The target is the MobA-like NTP transferase domain-containing protein from Verrucomicrobiota.

Target sequence: MMQYLDNNSFFPESKISSNHGKDICEAVILAGGKSSRMGKDKCSLTLSGRTLLDHTKEALLSAGFDPQVIVNDLLPNLGPIGGVVTALQKTKRHCVMFLGCDMPFLSGRLLNDFFEMAMQADTAIFSKHFKGFGFPFLIYCNELVKVQEQISTGEFSLQLLAKKLSARPWLPSKLFESQLFNINSPEDFIEAKRRIRDR

Starting binder sequence: GSEELLRRIFEGARKYEDPAERVRFVMASLGAALGQPFSPETVEVLAFIYSQRGATDENLRRLIRNLAEAAEEQ

Backbone model:
């Protein structure tokens, strides 16, 4: 909510309705926790002079969202679901779109395509990869009870949460495939640097 | 080994009738055993969720196992 001097937010919408549907959605980056395989805070690693977190913020800004970052969620030991329940409990919007910082190549266009599909569905939407559901994903605030029910089962994985929510999969188009690269290991980080050099 | 520890924590927690107290016992016992106490905020949020939903034998076993795994990854 603290977008200092955001020129897009400064101009009244009465003249142009440029933020189609986005006023009902809070964009949240889950930046809490540590990766055991990376040995430290993954979001603070840098590519091209900017942190992985900064890359994610820039993608959201270019898509017309005001990024919110959660570092200390209410349930820090449970993985991403802790950040999900924190955001859903705090938000004043109708839904929340979630990102991690492990996909530094995401573009605003990808996020807008995801969001447009999500706004056509009346259910949670999760990106679907070959290894399962992941970021980005969107959950409506009226589903908070189901998220809490999932937590009470003692199972905290996003895979089981997506199933609990009867989430509709978003299958990214082939044009977006290279943007879906995840950084989960030092080898992935080396590959990310190589991709930047080869652009 | 560690399976015996988790079994003892489960049996201790079952002695409480209140789901919130079961969760508090689990988290206190596991935190002490692993030398990594859970934050009071985490404990109370989980205790609240379970007070609303119940703590069956099945979901309590899963909670214990998954919290132990999360703690070991740190």
């Amino acid at each position: 909510m603290m977008q200092y001097l955001d020129n897009n937010s400064f101009f009244p919408e009465s003249k142009i309705s440029s933020n189609h549907g986005k006023d009902i959605c809070e964009a949240v980056i889950l930046a809490g926790g540590k990766s055991s395989r990376m040995g430290k805070d993954k979001c603070s690693l840098t590519l091209s002079g900017r942190t992985l977190l900064d890359h994610t913020k820039e993608a959201l800004l270019s898509a017309g969202f005001d990024p919110q970052v959660i570092v200390n969620d209410l349930l820090p030991n449970l993985g991403p679901i802790g950040g999900v329940v924190t955001a859903l409990q705090k938000t004043k919007r109708h839904c929340v779109m979630f990102l991690g910082c492990d996909m530094p190549f995401l573009s605003g266009r990808l996020l807008n395509d995801f969001f447009e599909m999500a706004m056509q569905a009346d259910t949670a939407i999760f990106s679907k990869h070959f290894k399962g559901f992941g970021f980005p994903f969107l959950i409506y605030c009226n589903e908070l009870v189901k998220v809490q029910e999932q937590i009470s089962t003692g199972e905290f994985s996003l895979q089981l949460l997506a199933k609990k929510l009867s989430a509709r999969p978003w299958l990214p188009s082939k044009l977006f495939e290279s943007q879906l690269f995840n950084i989960n290991s030092p080898e992935d980080f080396i590959e990310a640097k190589r991709r930047i050099r080869d652009r | 080994g560690s399976e015996e520890l988790l079994r003892r924590i489960f049996e201790g927690a079952r002695k409480y009738e209140d789901p919130a107290e079961r969760v508090r016992f689990v988290m206190a016992s596991l935190g002490a055993a692993l030398g990594q106490p859970f934050s009071p905020e985490t404990v109370e949020v989980l205790a609240f969720i379970y007070s609303q939903r119940g703590a069956t034998d099945e979901n309590l076993r899963r909670l214990i196992r998954n919290l132990a795994e999360a703690a070991e990854e740190q």

All structures and binding effects described here are predicted by computation, and none has been measured in a laboratory.

## Mutant 1: position 73

Arginine in place of Glu73, in the binder's helix 4, is predicted to boost binding over the starting design, and this mutant becomes the incumbent. The glutamate only grazes target Ser36, and the arginine only grazes target Lys34. Other contacts shift in both directions, leaving no clear explanation for the gain.

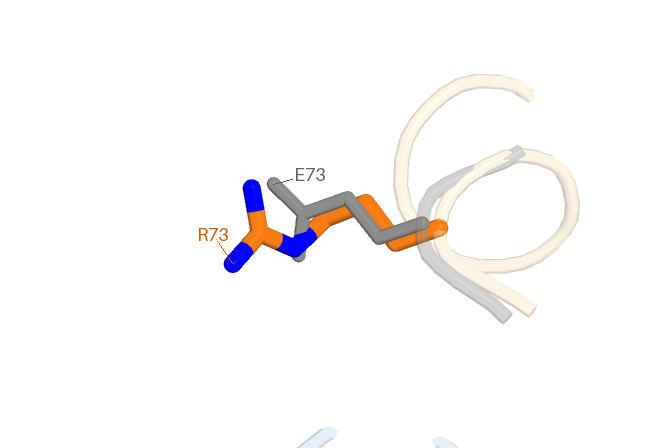
Arginine in place of Glu73, with the old side chain (gray) overlaid on the new (orange); target residues, blue in other close-ups, are too distant to draw. Here and below, any dashes link polar atoms that lie close in one sampled model; only those that persist from model to model count as bonds in the text.

## Mutant 2: positions 59 and 67

With isoleucine in place of Asn59 and valine in place of Leu67, both in helix 4, the binder underperforms in silico. In the incumbent, Asn59 rests against target Thr153, and Leu67 against target Leu78 and Phe156. The mutant cannot be placed reliably on the target. Two beta-branched residues may strain the helix, but their effects cannot be separated.

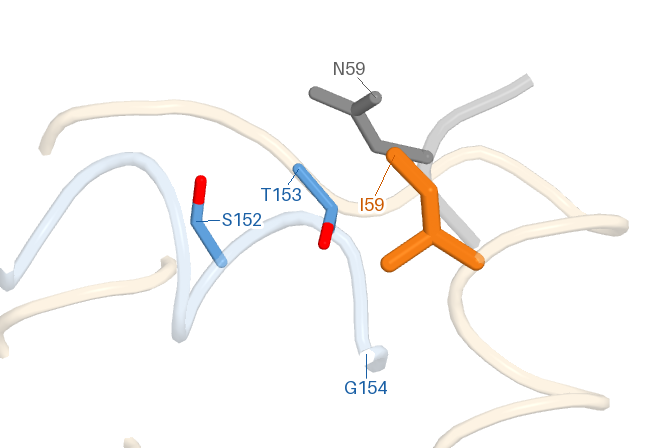
Isoleucine in place of Asn59, with target Ser152, Thr153 and Gly154.

## Mutant 3: position 45

Phenylalanine in place of Val45, in helix 3, leaves predicted binding about the same, so valine stays. The ring keeps target Leu75, gives up Leu74 and reaches Leu78, Val85 and Ile151. Meanwhile, binder Arg62 loses its salt bridge to target Glu155, and binder Ile49 leaves target Ile151. These losses may offset the wider hydrophobic contact.

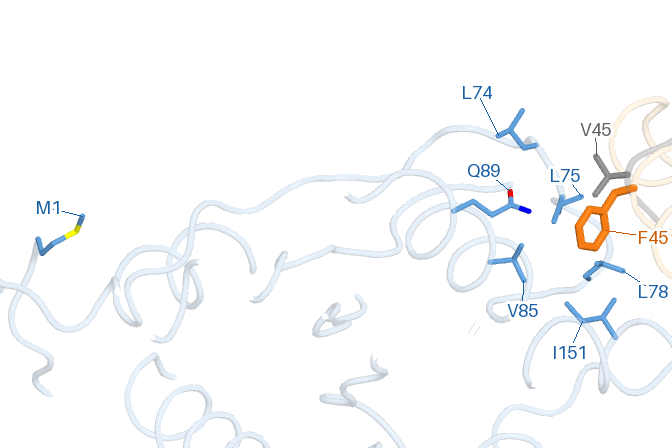
Phenylalanine in place of Val45, with target residues including Leu74, Leu75, Leu78, Val85 and Ile151.

## Mutant 4: position 66

Aspartate in place of Asn66, in helix 4, is predicted to diminish binding sharply. The asparagine hydrogen-bonds to the backbone of target Gly154, whereas the mutant yields no dependable bound structure. Aspartate has a similar shape, but its side chain cannot donate a hydrogen bond, and its negative charge probably sits badly near target Glu155.

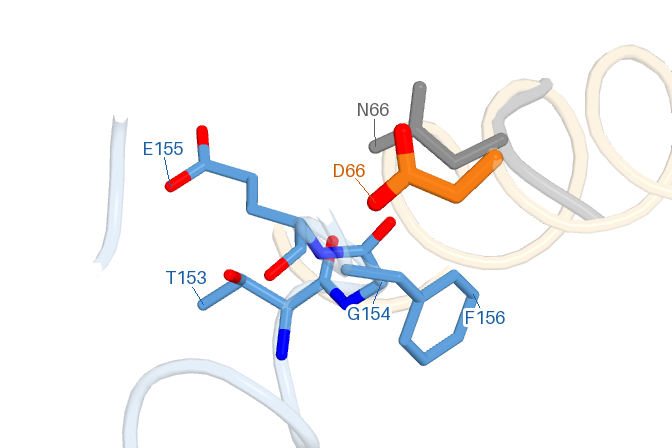
Aspartate in place of Asn66, overlaid on the earlier pose, with target Thr153, Gly154, Glu155 and Phe156.

## Mutant 5: position 53

The mutant with phenylalanine in place of Arg53, in helix 3, outperforms the incumbent by a wide margin in silico and replaces it. Arginine lies against target Val145, Gln148 and Glu149 and hydrogen-bonds to Gln148. Phenylalanine gives up that bond but covers the same residues plus Ser152, suggesting that this face of the target helix prefers a flat, nonpolar partner to a flexible, charged one. Binder Thr42 also gains a hydrogen bond to the backbone of target Leu74.

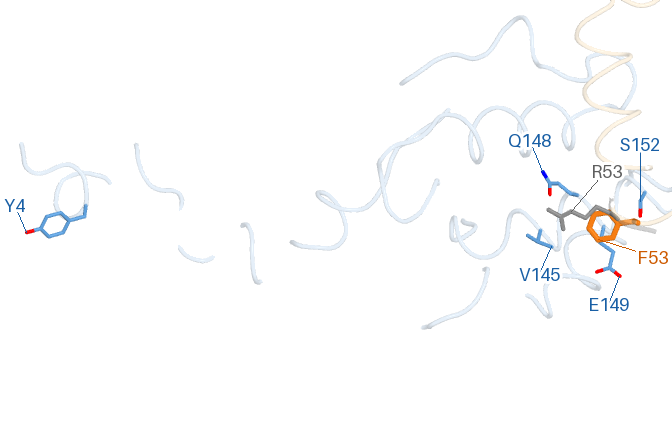
Phenylalanine in place of Arg53, with target Tyr4, Val145, Gln148, Glu149 and Ser152.

## Mutant 6: positions 46 and 59

Combining proline in place of Leu46 with serine in place of Asn59 is predicted to diminish binding greatly. In the incumbent, Leu46 touches target Leu75, and Asn59 hydrogen-bonds to the backbone of target Ser152. No trustworthy complex emerges for the mutant. Proline could disrupt helix 3, and serine may be too short to keep the bond; either or both could be responsible.

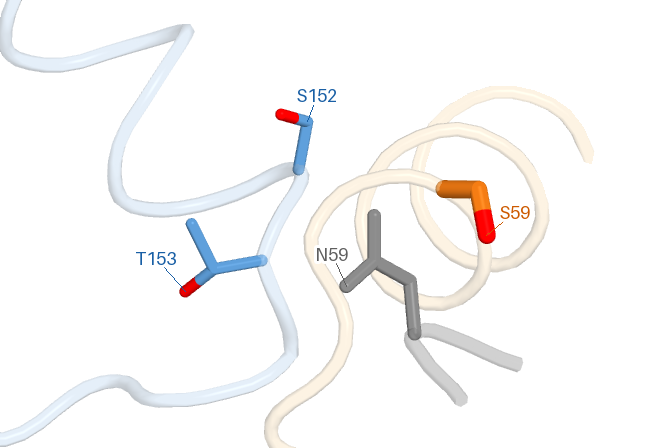
Serine in place of Asn59, overlaid on the earlier pose, with target Ser152 and Thr153.

## Mutant 7: position 38

Asparagine in place of Phe38, in the loop before helix 3, underperforms badly in silico. The phenylalanine leans on target Asn77, while the mutant has no well-defined placement. That contact was already absent in mutant 1 without evident harm, so the ring may matter more for supporting the binder's own structure.

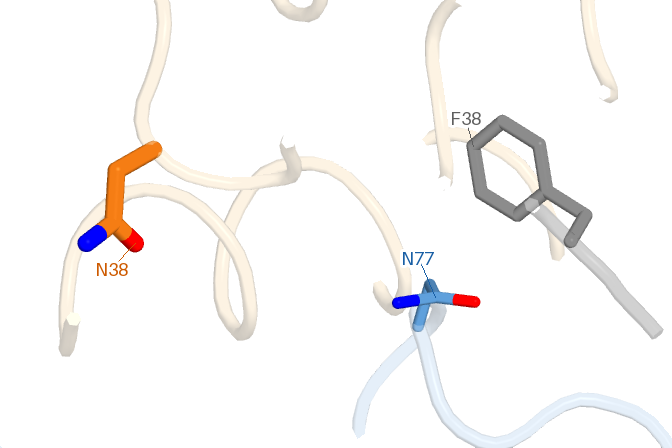
Asparagine in place of Phe38, overlaid on the earlier pose, with target Asn77.

## Mutant 8: positions 38 and 73

Leucine in place of Phe38, together with asparagine in place of Arg73, is predicted to diminish binding severely. Phe38 meets target Asn77 and Arg73 brushes target Ser36, but neither replacement holds a lasting contact. Binder Tyr50 also loses its hydrogen bonds to the backbone of target Ser152 and Gly154. A smaller residue at 38 might unsettle helix 3, though the change at 73 could contribute too.

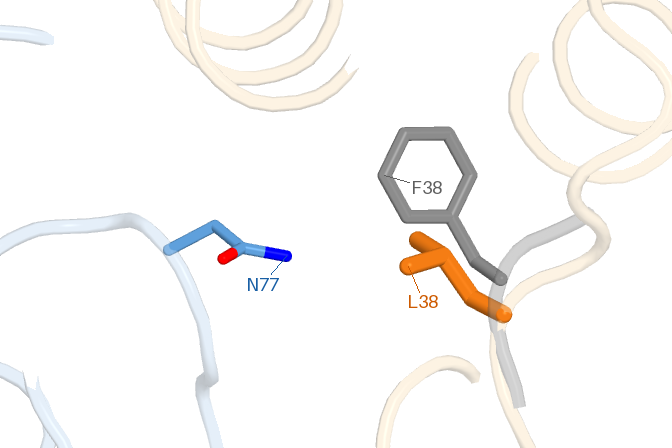
Leucine in place of Phe38, with target Asn77.

## Mutant 9: position 74

With leucine in place of Gln74, its C-terminal residue, the binder heavily underperforms the incumbent in silico. Leucine settles against target Asn77, which glutamine scarcely reaches. However, binder Phe38, Thr42 and Leu46 lose interactions with target Asn77, Leu74 and Leu75, respectively. The new contact seems to come at the expense of the existing hold on that loop.

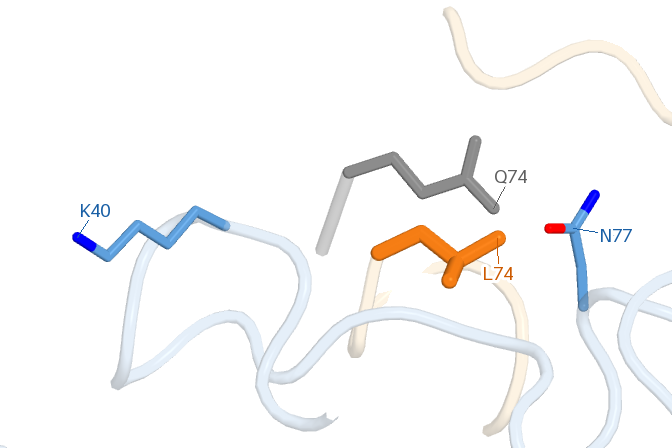
Leucine in place of Gln74, with target Lys40 and Asn77.

## Mutant 10: positions 50 and 74

Glutamine in place of Tyr50, in helix 3, plus tryptophan in place of Gln74 is predicted to diminish binding. Tyrosine hydrogen-bonds to the target backbone at Ile151, Ser152 and Gly154, and glutamine retains only the bond to Ser152. Tryptophan lies against target Asn77 while binder Phe38 loses that contact, echoing mutant 9. The cost could come from either substitution.

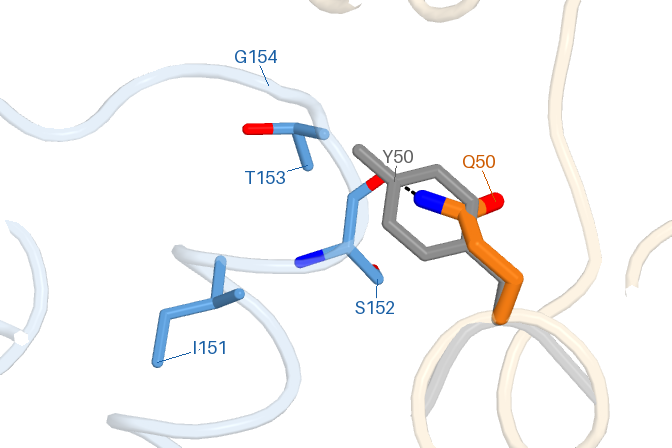
Glutamine in place of Tyr50, with target Ile151, Ser152, Thr153 and Gly154.

## Mutant 11: position 53

In silico, tyrosine in place of Phe53 underperforms by a large margin. The ring still covers target Gln148, Glu149 and Ser152, but packing against Val145 gives way to a hydrogen bond with its backbone. That bond may not repay the cost of taking a hydroxyl out of water, although so small a contact change hardly explains the size of the drop.

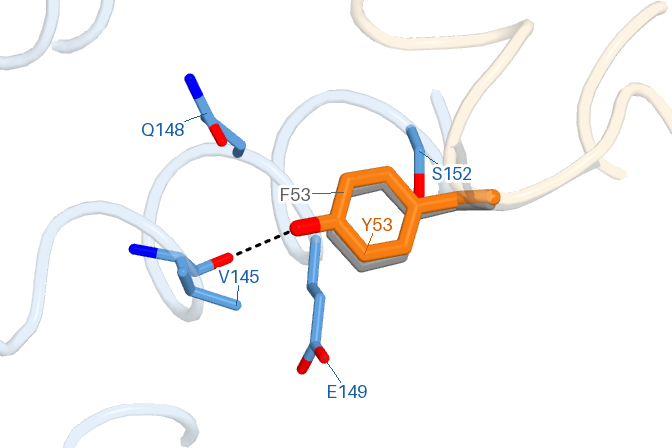
Tyrosine in place of Phe53, with target Val145, Gln148, Glu149 and Ser152.

## Mutant 12: positions 50 and 62

Pairing glutamine in place of Tyr50 with tryptophan in place of Arg62, in helix 4, is predicted to diminish binding steeply. Arg62 forms a salt bridge with target Glu155 and a hydrogen bond to the backbone of Thr153; tryptophan instead rests on target Phe156. Gln50 keeps none of the tyrosine's contacts, and the binder shifts on the target, plausibly because two anchors go at once.

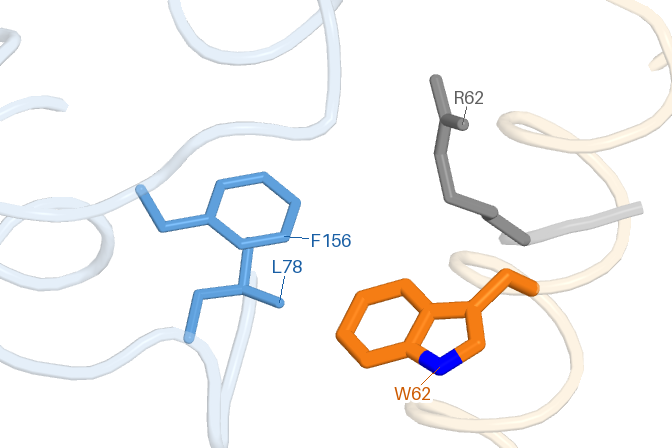
Tryptophan in place of Arg62, with the old binder overlaid on the new pose beside target Leu78 and Phe156.

## Mutant 13: positions 50 and 66

Carrying phenylalanine in place of Tyr50 and lysine in place of Asn66, this mutant outperforms in silico and becomes the incumbent. Both positions give up hydrogen bonds to the target backbone. Phe50 sits against target Ile151 and Ser152, while Lys66 spans target Leu78 and Phe156. Binder Leu63 and Leu67 also gain contact with target Leu78, and binder Ala70 with target Asn77. Better nonpolar packing may outweigh the lost bonds, but neither substitution can be credited alone.

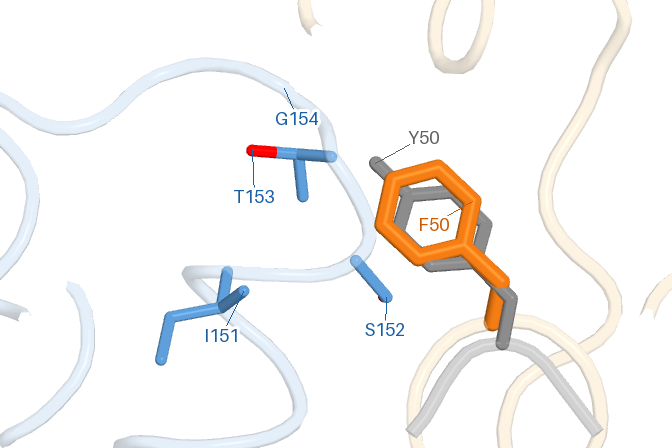
Phenylalanine in place of Tyr50, with target Ile151, Ser152, Thr153 and Gly154.

## Mutant 14: position 67

Phenylalanine in place of Leu67 is predicted to diminish binding greatly. The ring keeps leucine's contact with target Leu78 and adds Asn77, so the contacts alone do not account for the result. A rigid, bulkier side chain may fit poorly between helix 4 and this target loop.

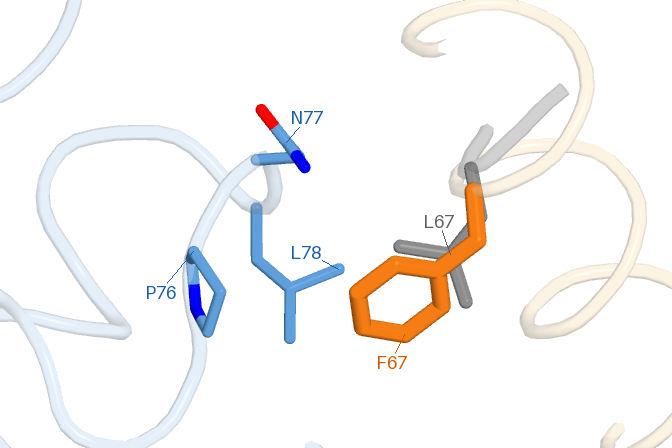
Phenylalanine in place of Leu67, with target Pro76, Asn77 and Leu78.

## Mutant 15: positions 42 and 70

The mutant with aspartate in place of Thr42, in helix 3, and arginine in place of Ala70, in helix 4, strongly underperforms in silico. Aspartate touches target Leu74 but loses threonine's hydrogen bond to that backbone and its contact with Leu75. Arginine meets target Asn77, as alanine does, while binder Leu63 and Leu67 come away from target Leu78. Charge or bulk beside this leucine-rich loop may be the problem.

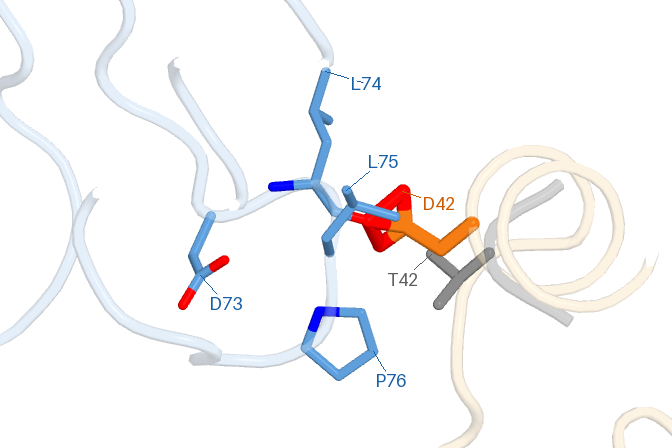
Aspartate in place of Thr42, with target Asp73, Leu74, Leu75 and Pro76.

## Mutant 16: position 66

Glutamate in place of Lys66 is predicted to diminish binding. It keeps lysine's contact with target Phe156 but loses target Leu78, as does binder Leu63. Together with the earlier aspartate, this suggests that an acid is unwelcome here, perhaps because target Glu155 is nearby.

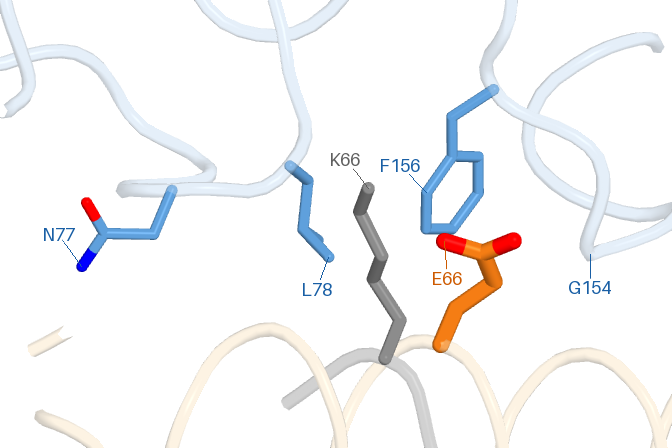
Glutamate in place of Lys66, with target Asn77, Leu78, Gly154 and Phe156.

## Mutant 17: position 67

Tryptophan in place of Leu67 underperforms the incumbent severely in silico. The indole leaves target Leu78 for Leu75, Pro76 and Asn77, and hydrogen-bonds to the Pro76 backbone. Binder Arg62, Lys66 and Ala70 each lose packing. As with phenylalanine, the ring is probably too large, and here its new contacts appear to cost its neighbors theirs.

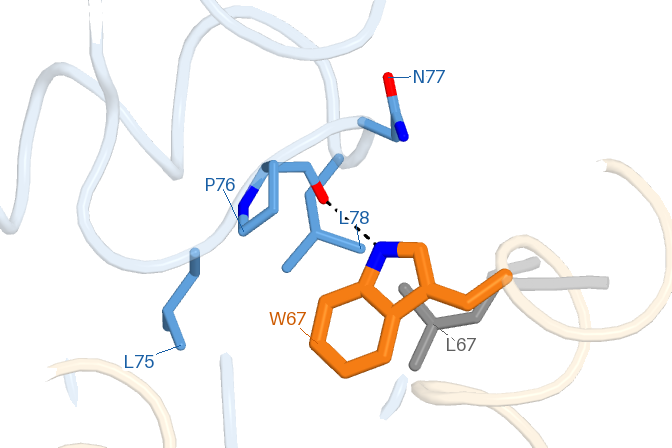
Tryptophan in place of Leu67, with target Leu75, Pro76, Asn77 and Leu78.

## Mutant 18: position 62

Glutamate in place of Arg62 is predicted to diminish binding sharply. It still lies against target Gly154 and Glu155, but the hydrogen bond to the Thr153 backbone disappears, and the salt bridge to Glu155 becomes a close pairing of negative charges. Repulsion is a likely cause, and binder Leu63 and Lys66 also lose touch with target Leu78.

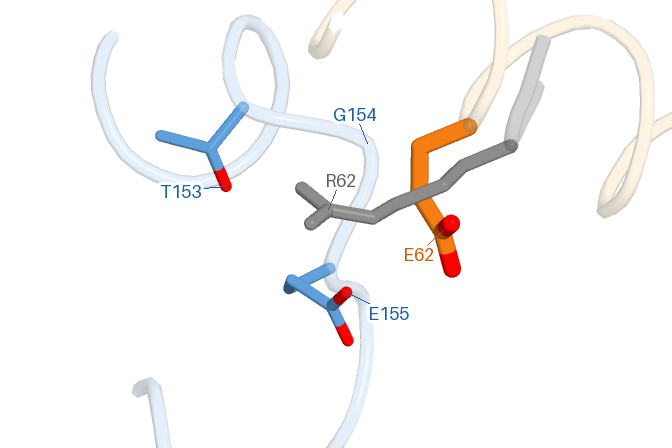
Glutamate in place of Arg62, with target Thr153, Gly154 and Glu155.

## What the predictions favor

The best design is mutant 13, which far outperforms the starting binder in silico. It carries phenylalanine in place of both Tyr50 and Arg53, lysine in place of Asn66 and arginine in place of Glu73.

Final binder sequence: GSEELLRRIFEGARKYEDPAERVRFVMASLGAALGQPFSPETVEVLAFIFSQFGATDENLRRLIRKLAEAAERQ

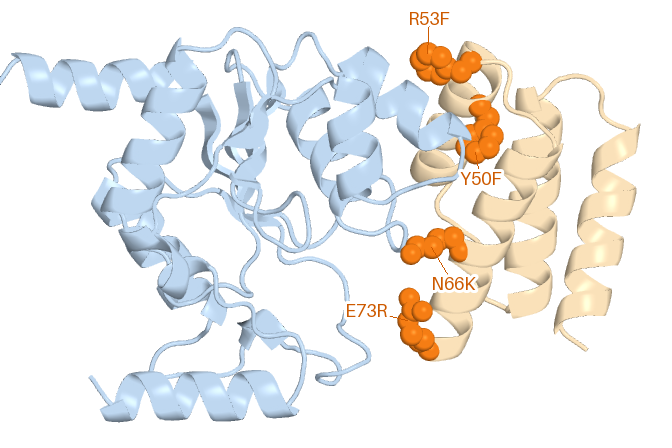
The final complex, with the target pale blue, the binder pale orange and the side chains that differ from the start as orange spheres.

On binder helix 3, the predictions favor a mostly nonpolar face. Ile49, Phe50 and Phe53 cover the target helix from Val145 to Ser152, and position 53 gives the clearest lesson, with phenylalanine far ahead of both arginine and tyrosine. Binder Val45 and Leu46 meet target Leu75, while Thr42 hydrogen-bonds to the backbone of target Leu74. Position 45 accepts phenylalanine without benefit.

On helix 4, they favor arginine at 62 to pair with target Glu155, and aliphatic packing from Leu63, Leu67 and the stem of Lys66 around target Leu78 and Phe156. Binder Asn59 adds a hydrogen bond to the backbone of target Ser152. The preferences at binder positions 42, 46, 50 and 59 are less certain, since these change only in double mutants. Binder Phe38 and Arg73 are worth keeping, though direct contacts do not explain their value.

The predictions disfavor acids at binder positions 62 and 66, aromatic rings at 67 and, probably, large hydrophobic residues at 74. An added contact is no assurance of better predicted binding, especially when it loosens the existing hold on the target loop from Leu74 to Leu78.